Scientist: How does an antibody grip a surface where greasy side chains sit among carboxylates, amides and exposed strand backbone? That is the problem at this site on a PqqD family protein from Neptunomonas.

The target sequence is: MKHYQTAIKLDDFLVAEFDYSVILHHVFSDKVLLVSSSVLSALQKLEQNVLYSVDQLTSLLNDSSDGQVDAVIKTMISEGLLK

The starting antibody Fv is: VH: QVQLQESGPGLVAPSQSLSITCTVSGFSLTDYNVNWVRQPPGKGLEWLGMIHYDGRTSYNSALKSRLSISKDNSKSQVFLKMNSLHTDDTARYYCARLRNNSTHYWGQGTTVTVSS VL: DIVLTQSPASLSASVGETVTITCRASGNVNLNLAWYQQKQGKSPQLLVYYKSTLADGVPSRFSGSGSGTQYSLKINSLQPDDFGSYYCQHNGRRYTFGGGTKLEIK

Predicted complex (target, then binder):
Amino acid sequence: MKHYQTAIKLDDFLVAEFDYSVILHHVFSDKVLLVSSSVLSALQKLEQNVLYSVDQLTSLLNDSSDGQVDAVIKTMISEGLLK
Amino acid sequence: QVQLQESGPGLVAPSQSLSITCTVSGFSLTDYNVNWVRQPPGKGLEWLGMIHYDGRTSYNSALKSRLSISKDNSKSQVFLKMNSLHTDDTARYYCARLRNNSTHYWGQGTTVTVSS
Amino acid sequence: DIVLTQSPASLSASVGETVTITCRASGNVNLNLAWYQQKQGKSPQLLVYYKSTLADGVPSRFSGSGSGTQYSLKINSLQPDDFGSYYCQHNGRRYTFGGGTKLEIK
């Protein structure tokens, strides 16, 4: 069973909303990531260096969604925000 | 359960140095930043500085010349040192885990009085 | 560094009233602004982060808003438990607090 943890440390980023996208600006490297508001919301709920199963992620991120949590998790994995 | 607890000297004379220890539990200092905040009696919150999980520090610009923050990851302790104390440095001193998102944890604070 | 100027410094209001506290930043802070509540004798508690997102357990009668350099915390239908001090905070490269607003019962 695969476990995931955050691949970025959100505390290192300044955050700016642009239309329906969020810009994450790394304060030390100045690198920029573009994420959706849903992905930002998910990242906010995760602890650093904690391993989560898919079931644990689904339970933690479940927020009266109609299946959007599963899509958010898959997006985070495919974009390298979970490792 | 995440906890932070400050331990300080209580009373310190002017011109001396202040040393406060923050002992943390429920998380690793290699994973989270720890901040120092003070509050003079009846006044507002003043951010003093932060030690980053990788050991880098940031300080309040007005106080930088008098402040030093360090830590011992293996002992789960963060240290605040402030030199050249004035009576205006009388305050409750907090250590806190302040993320720029949902979950914050504060110690109960320790009062330091700077008086002759 | 960003300087935060809160107004008013103190405010008297009755239970059931709606109040607004403002925070002016010396530069654009976008989402990097938080609001804290501090009751007398207690440690500060997070109310709002990223400008307008309520922290867990915070009643929906609290709301944060703003853009550019102007930000507000609004408290609808004040309850007895809402009286205390309120601080805005910028969480950028260095953290800064506003000067605070003391909210007292009329």
């Amino acid at each position: 069973m695969k476990h995931y943890q955050t691949a970025i440390k959100l505390d290192d980023f300044l955050v700016a909303e642009f239309d329906y996208s969020v810009i994450l600006h790394h304060v030390f490297s100045d690198k920029v990531l573009l994420v959706s508001s849903s992905v930002l919301s998910a990242l906010q709920k995760l602890e650093q260096n904690v391993l989560y199963s898919v079931d644990q992620l689904t339970s933690l991120l479940n927020d009266s969604s109609d299946g959007q949590v599963d899509a958010v998790i898959k997006t985070m994995i495919s974009e390298g925000l979970l490792k | 359960q995440v906890q932070l607890q400050e331990s300080g000297p209580g009373l310190v004379a002017p011109s001396q140095s202040l040393s406060i220890t923050c002992t943390v539990s429920g998380f690793s200092l290699t994973d989270y930043n720890v901040n120092w905040v003070r509050q003079p009696p009846g006044k507002g919150l003043e951010w003093l500085g932060m030690i980053h999980y990788d050991g880098r520090t940031s300080y309040n610009s007005a106080l930088k010349s008098r402040l030093s923050i360090s830590k011992d990851n293996s002992k789960s302790q963060v240290f605040l040192k402030m030199n050249s104390l004035h009576t205006d440095d009388t305050a409750r001193y907090y250590c806190a885990r302040l993320r720029n998102n949902s979950t914050h944890y504060w110690g109960q604070g320790t009062t330091v009085t700077v008086s002759s | 560094d960003i300087v935060l100027t809160q107004s008013p410094a103190s405010l008297s209001a009755s239970v059931g009233e709606t109040v607004t506290i403002t925070c002016r930043a010396s530069g654009n802070v976008n989402l990097n602004l938080a609001w804290y509540q501090q009751k007398q004798g207690k440690s500060p508690q997070l109310l709002v982060y990223y400008k307008s997102t309520l922290a867990d357990g915070v009643p929906s009668r609290f709301s944060g808003s703003g853009s550019g350099t102007q930000y507000s915390l609004k408290i609808n239908s004040l309850q007895p438990d809402d009286f205390g001090s309120y601080y805005c905070q910028h969480n950028g490269r260095r953290y800064t607090f506003g000067g605070g607003t003391k909210l007292e019962i009329k």

Colleague: Every structure and outcome here is computed, and none is measured. H: and L: mark the antibody's heavy and light chains, target residues have no prefix, and numbering runs sequentially along each chain.

Scientist: What does H:Asp31Ile/L:Arg93Pro do, in CDR-H1 and CDR-L3?

Colleague: Predicted binding is about the same. H:Asp31 hydrogen-bonds to Asn49, whereas isoleucine rests against it and bonds to Lys9 through its own backbone. L:Arg93 touches Val27, bonds to its backbone and forms a salt bridge with Asp30; proline trades all that for contact with Leu14. H:Asn100 also gains a bond to the Leu10 backbone. Gains and losses may cancel, and the starting design remains the incumbent.

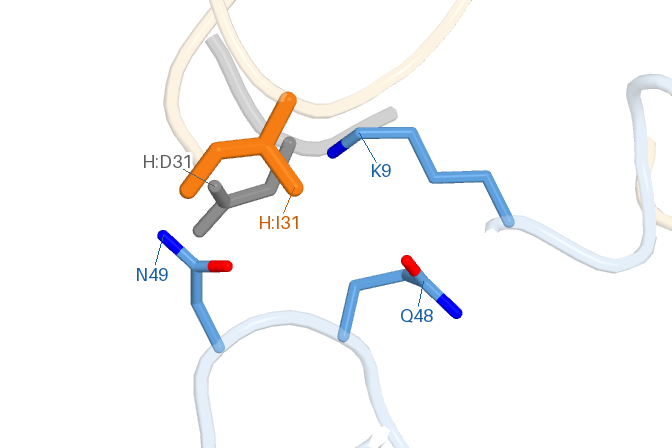
H:Ile31 (orange) replaces H:Asp31 (gray) near the target's Lys9, Gln48 and Asn49 (blue). In every panel, a dashed line is a polar contact in that particular model; the description keeps to bonds found in a majority of the models.

Scientist: And H:Tyr32Thr/L:Asn32Leu, in the first CDR of each chain?

Colleague: That mutant is predicted to diminish binding. In the incumbent, H:Tyr32 hydrogen-bonds to Glu47 and lies against Gln48, while L:Asn32 touches Leu14 and bonds to the Val15 backbone. Threonine has less reach, and leucine's side chain cannot hydrogen-bond. Either could matter, but the mutant cannot be placed reliably on the target, so its contacts are unknown.

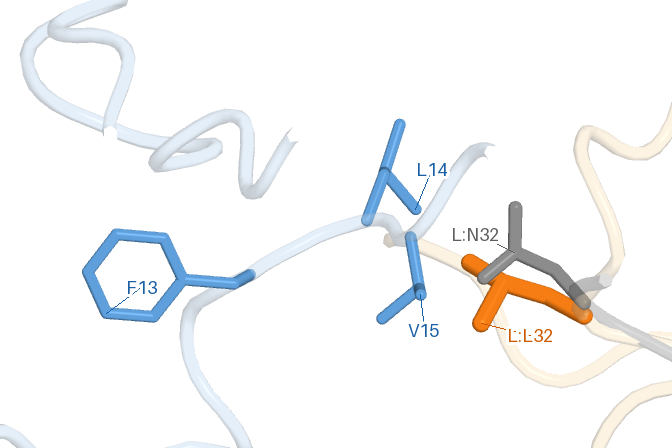
L:Asn32Leu is laid onto the earlier design's pose, beside Phe13, Leu14 and Val15.

Scientist: What about H:Asp31Ser/L:Tyr50Leu, which brings in CDR-L2?

Colleague: Binding is expected to hold level, so the incumbent stays. Serine preserves the hydrogen bond to Asn49. Leucine keeps the tyrosine's contacts with Val15 and Gln44 but misses Leu40, and H:Asn100 loses its backbone bond to Asp11. A smaller hydrophobic group seems able to do much of the ring's job here.

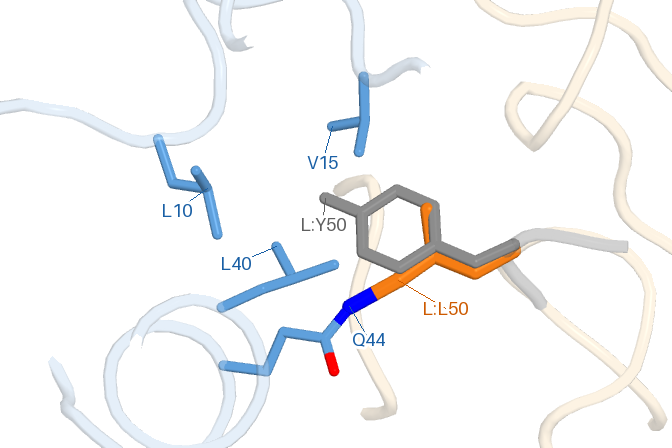
L:Tyr50Leu is shown with Leu10, Val15, Leu40 and Gln44.

Scientist: How does H:Tyr32Arg/L:Gly92Phe fare?

Colleague: The prediction is diminished binding. It removes the tyrosine that meets Glu47 and Gln48, and puts a bulky ring in CDR-L3 where glycine only grazes Leu14. The modelled placement is too uncertain to show what either new side chain does, so neither can take the blame.

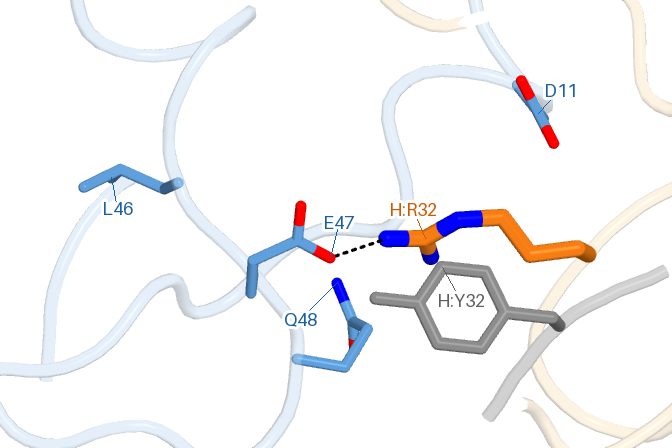
H:Tyr32Arg appears with Asp11, Leu46, Glu47 and Gln48.

Scientist: What happens with L:Arg93Leu alone?

Colleague: There is no appreciable change in predicted binding. Leucine still lies against Val27, but gives up the bond to its backbone and the salt bridge with Asp30. Those polar contacts apparently add little net benefit, perhaps because water serves the same groups nearly as well. The incumbent keeps its arginine.

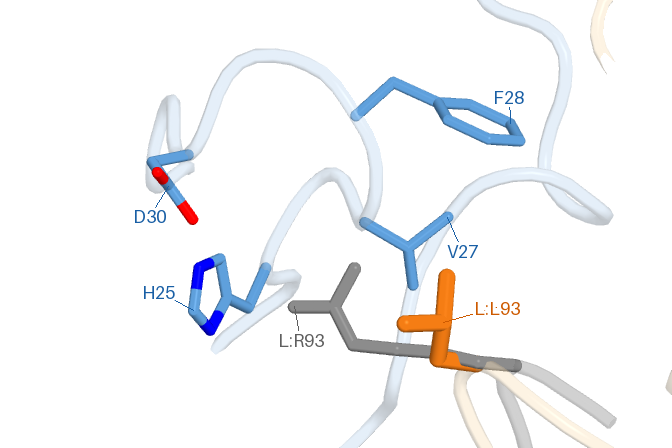
L:Arg93Leu is drawn beside His25, Val27, Phe28 and Asp30.

Scientist: And L:Asn30Gly, in CDR-L1?

Colleague: Modelled binding hardly moves, and the substitution is not kept. The asparagine touches Ala16 and hydrogen-bonds to the Glu17 backbone, while glycine makes no lasting contact. This side chain therefore looks dispensable in the starting design.

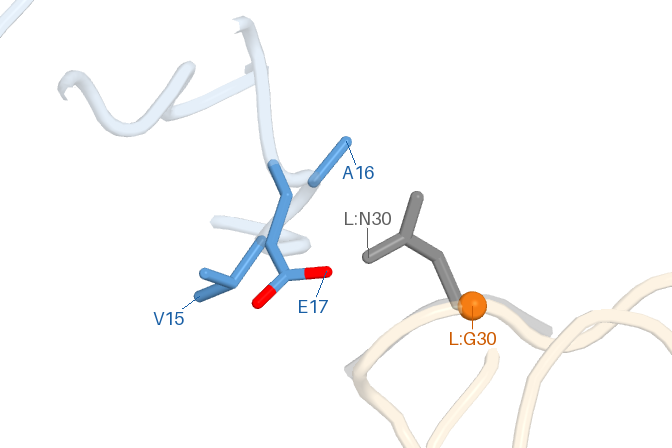
L:Asn30Gly is shown with Val15, Ala16 and Glu17.

Scientist: What comes of H:Ser58Val/H:Arg99Ser, in CDR-H2 and CDR-H3?

Colleague: It is predicted to boost binding greatly and becomes the incumbent. H:Ser58 has no persistent partner, but valine reaches Phe28, joining H:His52 and H:Arg56 around that ring. At H:99, arginine's packing and salt bridge with Asp11 give way to a serine hydrogen bond to the same residue. Meanwhile H:Asp31 loses its bond to Asn49, H:Tyr32 its bond to Glu47, and H:Asn101 its packing against Gln44. Covering a hydrophobic ring could help, as could removing a bulky charge, but this mutant cannot separate them.

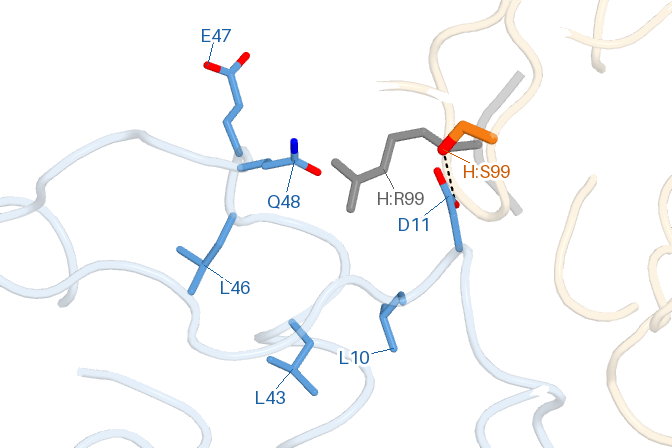
H:Arg99Ser appears among Leu10, Asp11, Leu43, Leu46, Glu47 and Gln48.

Scientist: On that background, what does L:Arg93His do?

Colleague: It leaves predicted binding much as it is. Histidine leans on Val27 and Phe28 in place of arginine's hydrogen bond to the Val27 backbone. That looks like an even trade, and the incumbent stands.

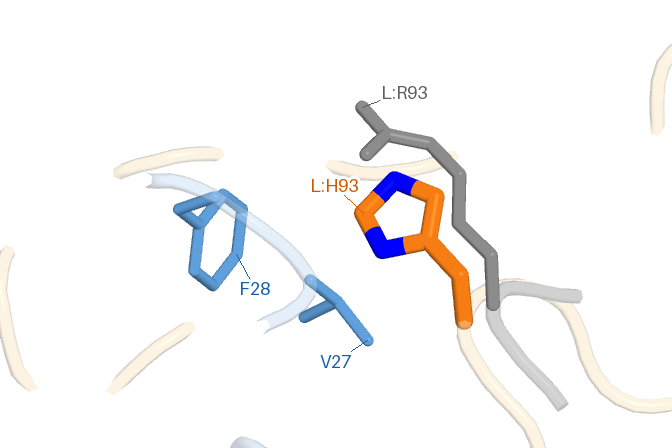
L:Arg93His is drawn with Val27 and Phe28.

Scientist: How about H:Asp31Asn/L:Tyr50Ile?

Colleague: This pair is predicted to diminish binding sharply. Either residue at H:31 only brushes the target. L:Tyr50 covers Val15 and Gln44, but isoleucine retains just Gln44. Farther off, H:Val58 leaves Phe28 and H:Ser99 loses its bond to Asp11, although H:Tyr32 and H:Asn100 gain contacts. Since leucine at L:50 keeps Val15 and is tolerated, isoleucine's branching near the backbone may fit poorly. That is tentative, because the background and accompanying substitution also differ.

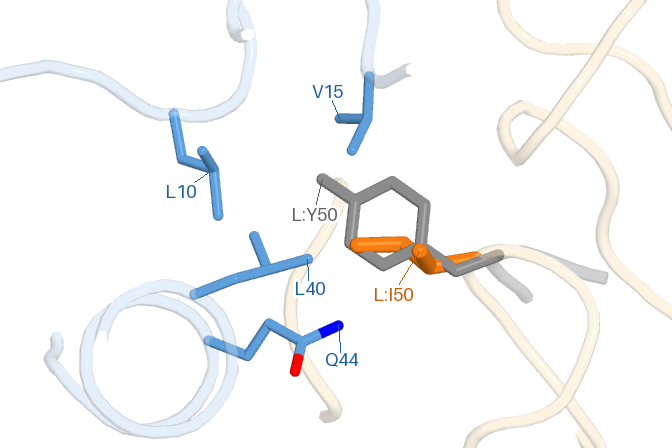
L:Tyr50Ile is shown with Leu10, Val15, Leu40 and Gln44.

Scientist: And H:Tyr53Glu/L:Leu31Gln, in CDR-H2 and CDR-L1?

Colleague: Diminished binding is expected. Glutamate stays against Lys9 and adds a salt bridge to it, but loses tyrosine's hydrogen bond to Asp12 and brings negative charge near that carboxylate. Glutamine merely skims Glu17, where leucine lies across Val15 and Glu17. Its neighbours loosen too: L:Asn30 loses the Glu17 backbone and L:Asn32 loses Leu14. The new ion pair, and a bond from H:Asn101 to Asp11, seem insufficient compensation.

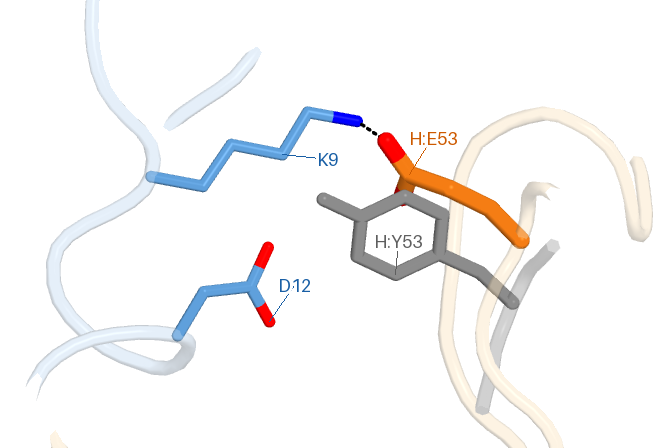
H:Tyr53Glu appears beside Lys9 and Asp12.

Scientist: What is the result for H:Asp54Glu/L:Arg93Lys?

Colleague: A predicted boost in binding makes it the new incumbent. Both substitutions conserve charge. Neither acid at H:54, in CDR-H2, holds a contact with the target. Lysine exchanges arginine's bond to the Val27 backbone for packing against Val27 and Phe28, which may suit its flexible hydrocarbon stem. Yet histidine reaches the same residues without benefit, so the contacts do not fully explain the gain or say which substitution supplies it.

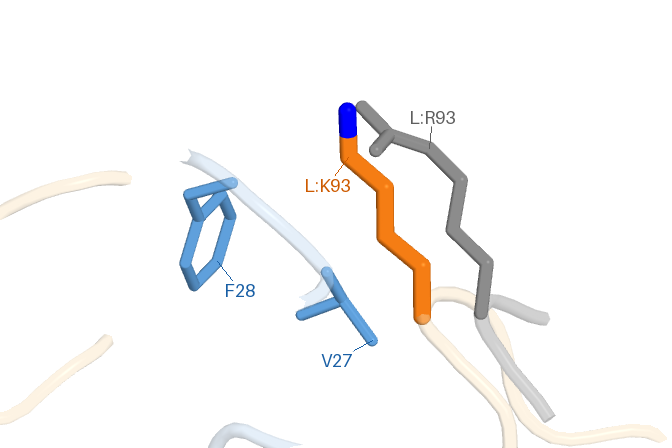
L:Arg93Lys is drawn with Val27 and Phe28.

Scientist: What about L:Gly92Arg, next door?

Colleague: It too is predicted to boost binding, and it is carried forward. Where glycine scarcely reaches Leu14, arginine settles against it, suggesting that the long side chain serves as a cover for hydrophobic surface. Elsewhere, the H:Asp31 backbone bonds to Asn49, H:Tyr32 meets Asn49, and H:Asn100 bonds to the Leu10 backbone. H:Ser99 loses its bond to Asp11, while H:Asn101 and L:Asn32 lose packing against Leu10 and Val15, respectively. The gain belongs to this substitution, though it may work partly through those shifts.

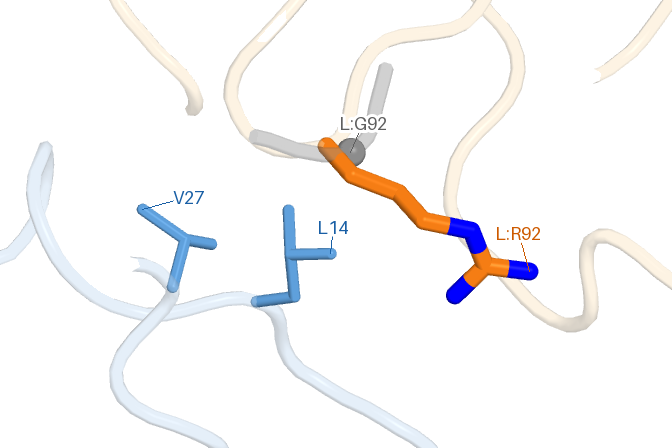
L:Gly92Arg is shown beside Leu14 and Val27.

Scientist: How does H:Ser99Arg/L:Tyr95Lys compare?

Colleague: Predicted binding is greatly diminished. H:Ser99 now only grazes Asp11, whereas arginine presses against Asp11 and Gln48 and forms salt bridges with Asp11 and Glu47. However, H:Tyr32 leaves Asn49, H:Asp31 bonds to Asn49 by its side chain instead of its backbone, and H:Asn101 switches from the backbone of Leu46 to that of Gln44. Neither residue at L:95, in CDR-L3, engages the target consistently, though an indirect effect is possible.

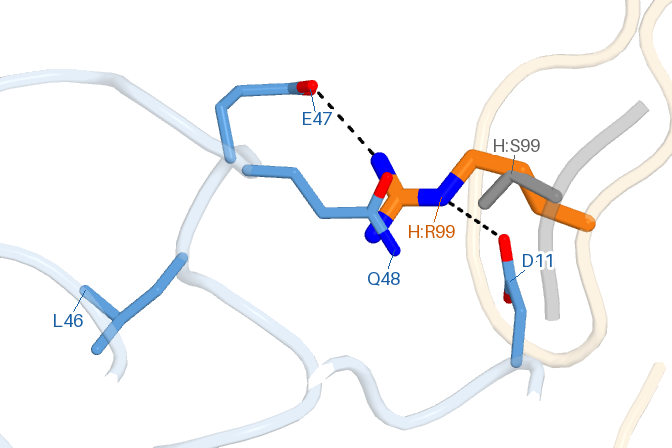
H:Ser99Arg appears with Asp11, Leu46, Glu47 and Gln48.

Scientist: And H:Leu98Thr/H:Ser99Arg, both in CDR-H3?

Colleague: That combination is predicted to diminish binding. Threonine hydrogen-bonds to Asp11, which leucine hardly reaches. Arginine pairs with Glu47 and bonds to the backbones of Gln44 and Lys45. But the same contacts around Asn49 are lost, and H:Val58 comes away from Phe28. The added polar contacts may come at the expense of fit elsewhere.

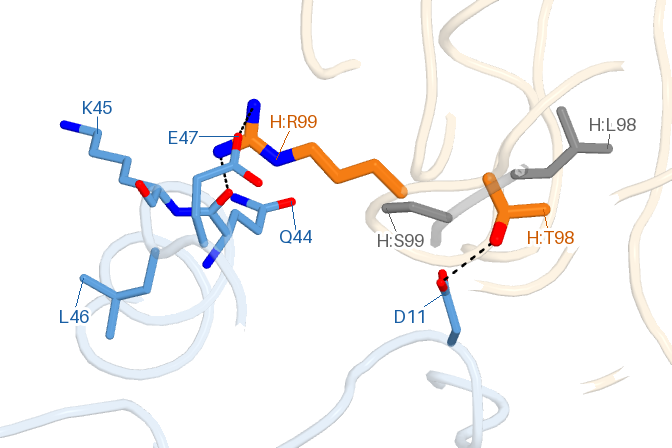
H:Leu98Thr/H:Ser99Arg is drawn with Asp11, Gln44, Lys45, Leu46 and Glu47.

Scientist: What does H:Ser99Arg/L:Asn30Tyr give?

Colleague: Computed binding is diminished here as well. Arginine bridges Asp11 and Glu47, again with the rearrangement at Asn49. Tyrosine keeps asparagine's contact with Ala16 and adds Leu14, but drops the bond to the Glu17 backbone. Along that strand, L:Leu31 gains a backbone bond with Val15, and L:Asn32 takes over from H:Asn100 at the Phe13 backbone. The tyrosine's own effect cannot be separated out.

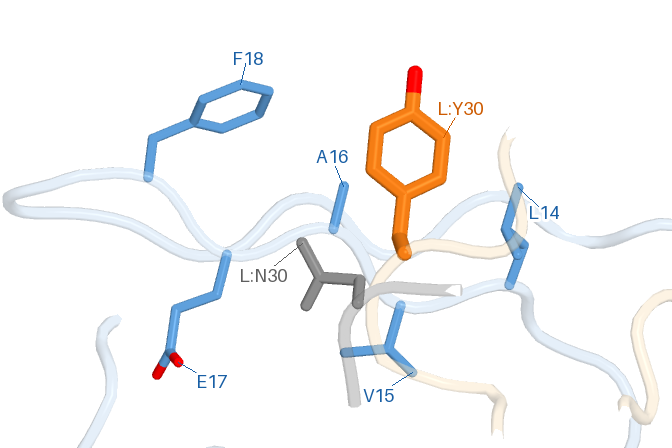
L:Asn30Tyr is shown along Leu14, Val15, Ala16, Glu17 and Phe18.

Scientist: And H:Ser99Arg by itself?

Colleague: Alone, it is predicted to diminish binding steeply, so the incumbent keeps serine. Arginine replaces a glancing contact with salt bridges to Asp11 and Glu47, yet H:Asp31 loses its backbone bond to Asn49, and H:Tyr32 loses both Asn49 and the Gln48 backbone. This isolates arginine as harmful on this background. Plausibly, accommodating its bulk and stripping water from the charges costs more than the ion pairs return.

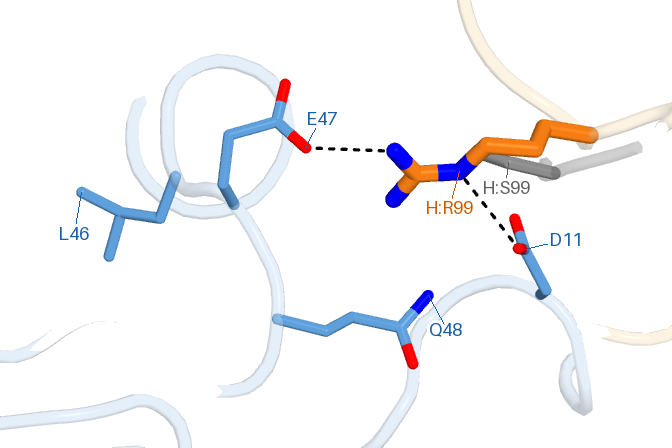
H:Ser99Arg is drawn beside Asp11, Leu46, Glu47 and Gln48.

Scientist: Which design comes out best overall?

Colleague: The one carrying H:Asp54Glu/H:Ser58Val/H:Arg99Ser/L:Gly92Arg/L:Arg93Lys. Together these are predicted to boost binding far above the start, with a confidently modelled interface.

Its sequence is: VH: QVQLQESGPGLVAPSQSLSITCTVSGFSLTDYNVNWVRQPPGKGLEWLGMIHYEGRTVYNSALKSRLSISKDNSKSQVFLKMNSLHTDDTARYYCARLSNNSTHYWGQGTTVTVSS VL: DIVLTQSPASLSASVGETVTITCRASGNVNLNLAWYQQKQGKSPQLLVYYKSTLADGVPSRFSGSGSGTQYSLKINSLQPDDFGSYYCQHNRKRYTFGGGTKLEIK

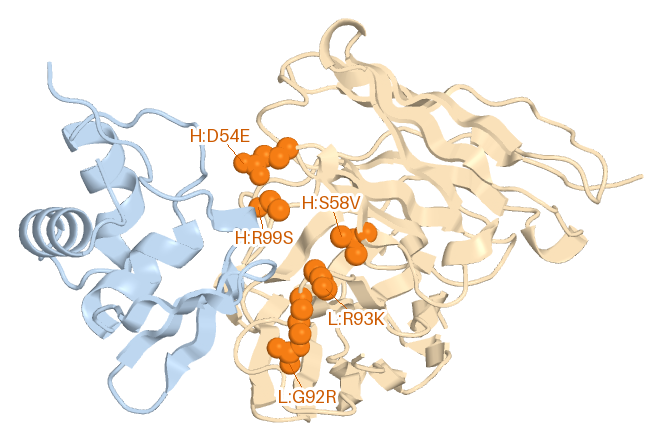
The whole final complex shows the target in pale blue and the binder in pale orange, with side chains that differ from the start as orange spheres.

Scientist: So what does this target want from a binder?

Colleague: The predictions favor covering its hydrophobic side chains while satisfying nearby backbone. H:His52, H:Arg56 and H:Val58 surround Phe28, with L:Lys93 spanning it and Val27. L:Arg92 and L:Asn32 meet Leu14, and L:Leu31 and L:Tyr50 cover Val15. Among the polar contacts, H:His52 and H:Tyr53 bond to Asp12, and H:Arg97 pairs with Glu47. The amides of H:Asn100 and H:Asn101 bond to target backbone, and H:Tyr32 holds Gln48 and Asn49.

The clearest predicted preferences are small serine over arginine at H:99, and long arginine over glycine at L:92. Valine at H:58, glutamate at H:54 and lysine at L:93 are supported only in combination, and L:93 tolerates varied side chains. Paired mutants suggest caution about replacing H:Tyr32, H:Tyr53, L:Leu31 or L:Asn32, or putting isoleucine at L:50. Above all, the predictions disfavor adding a salt bridge at the cost of the surrounding fit.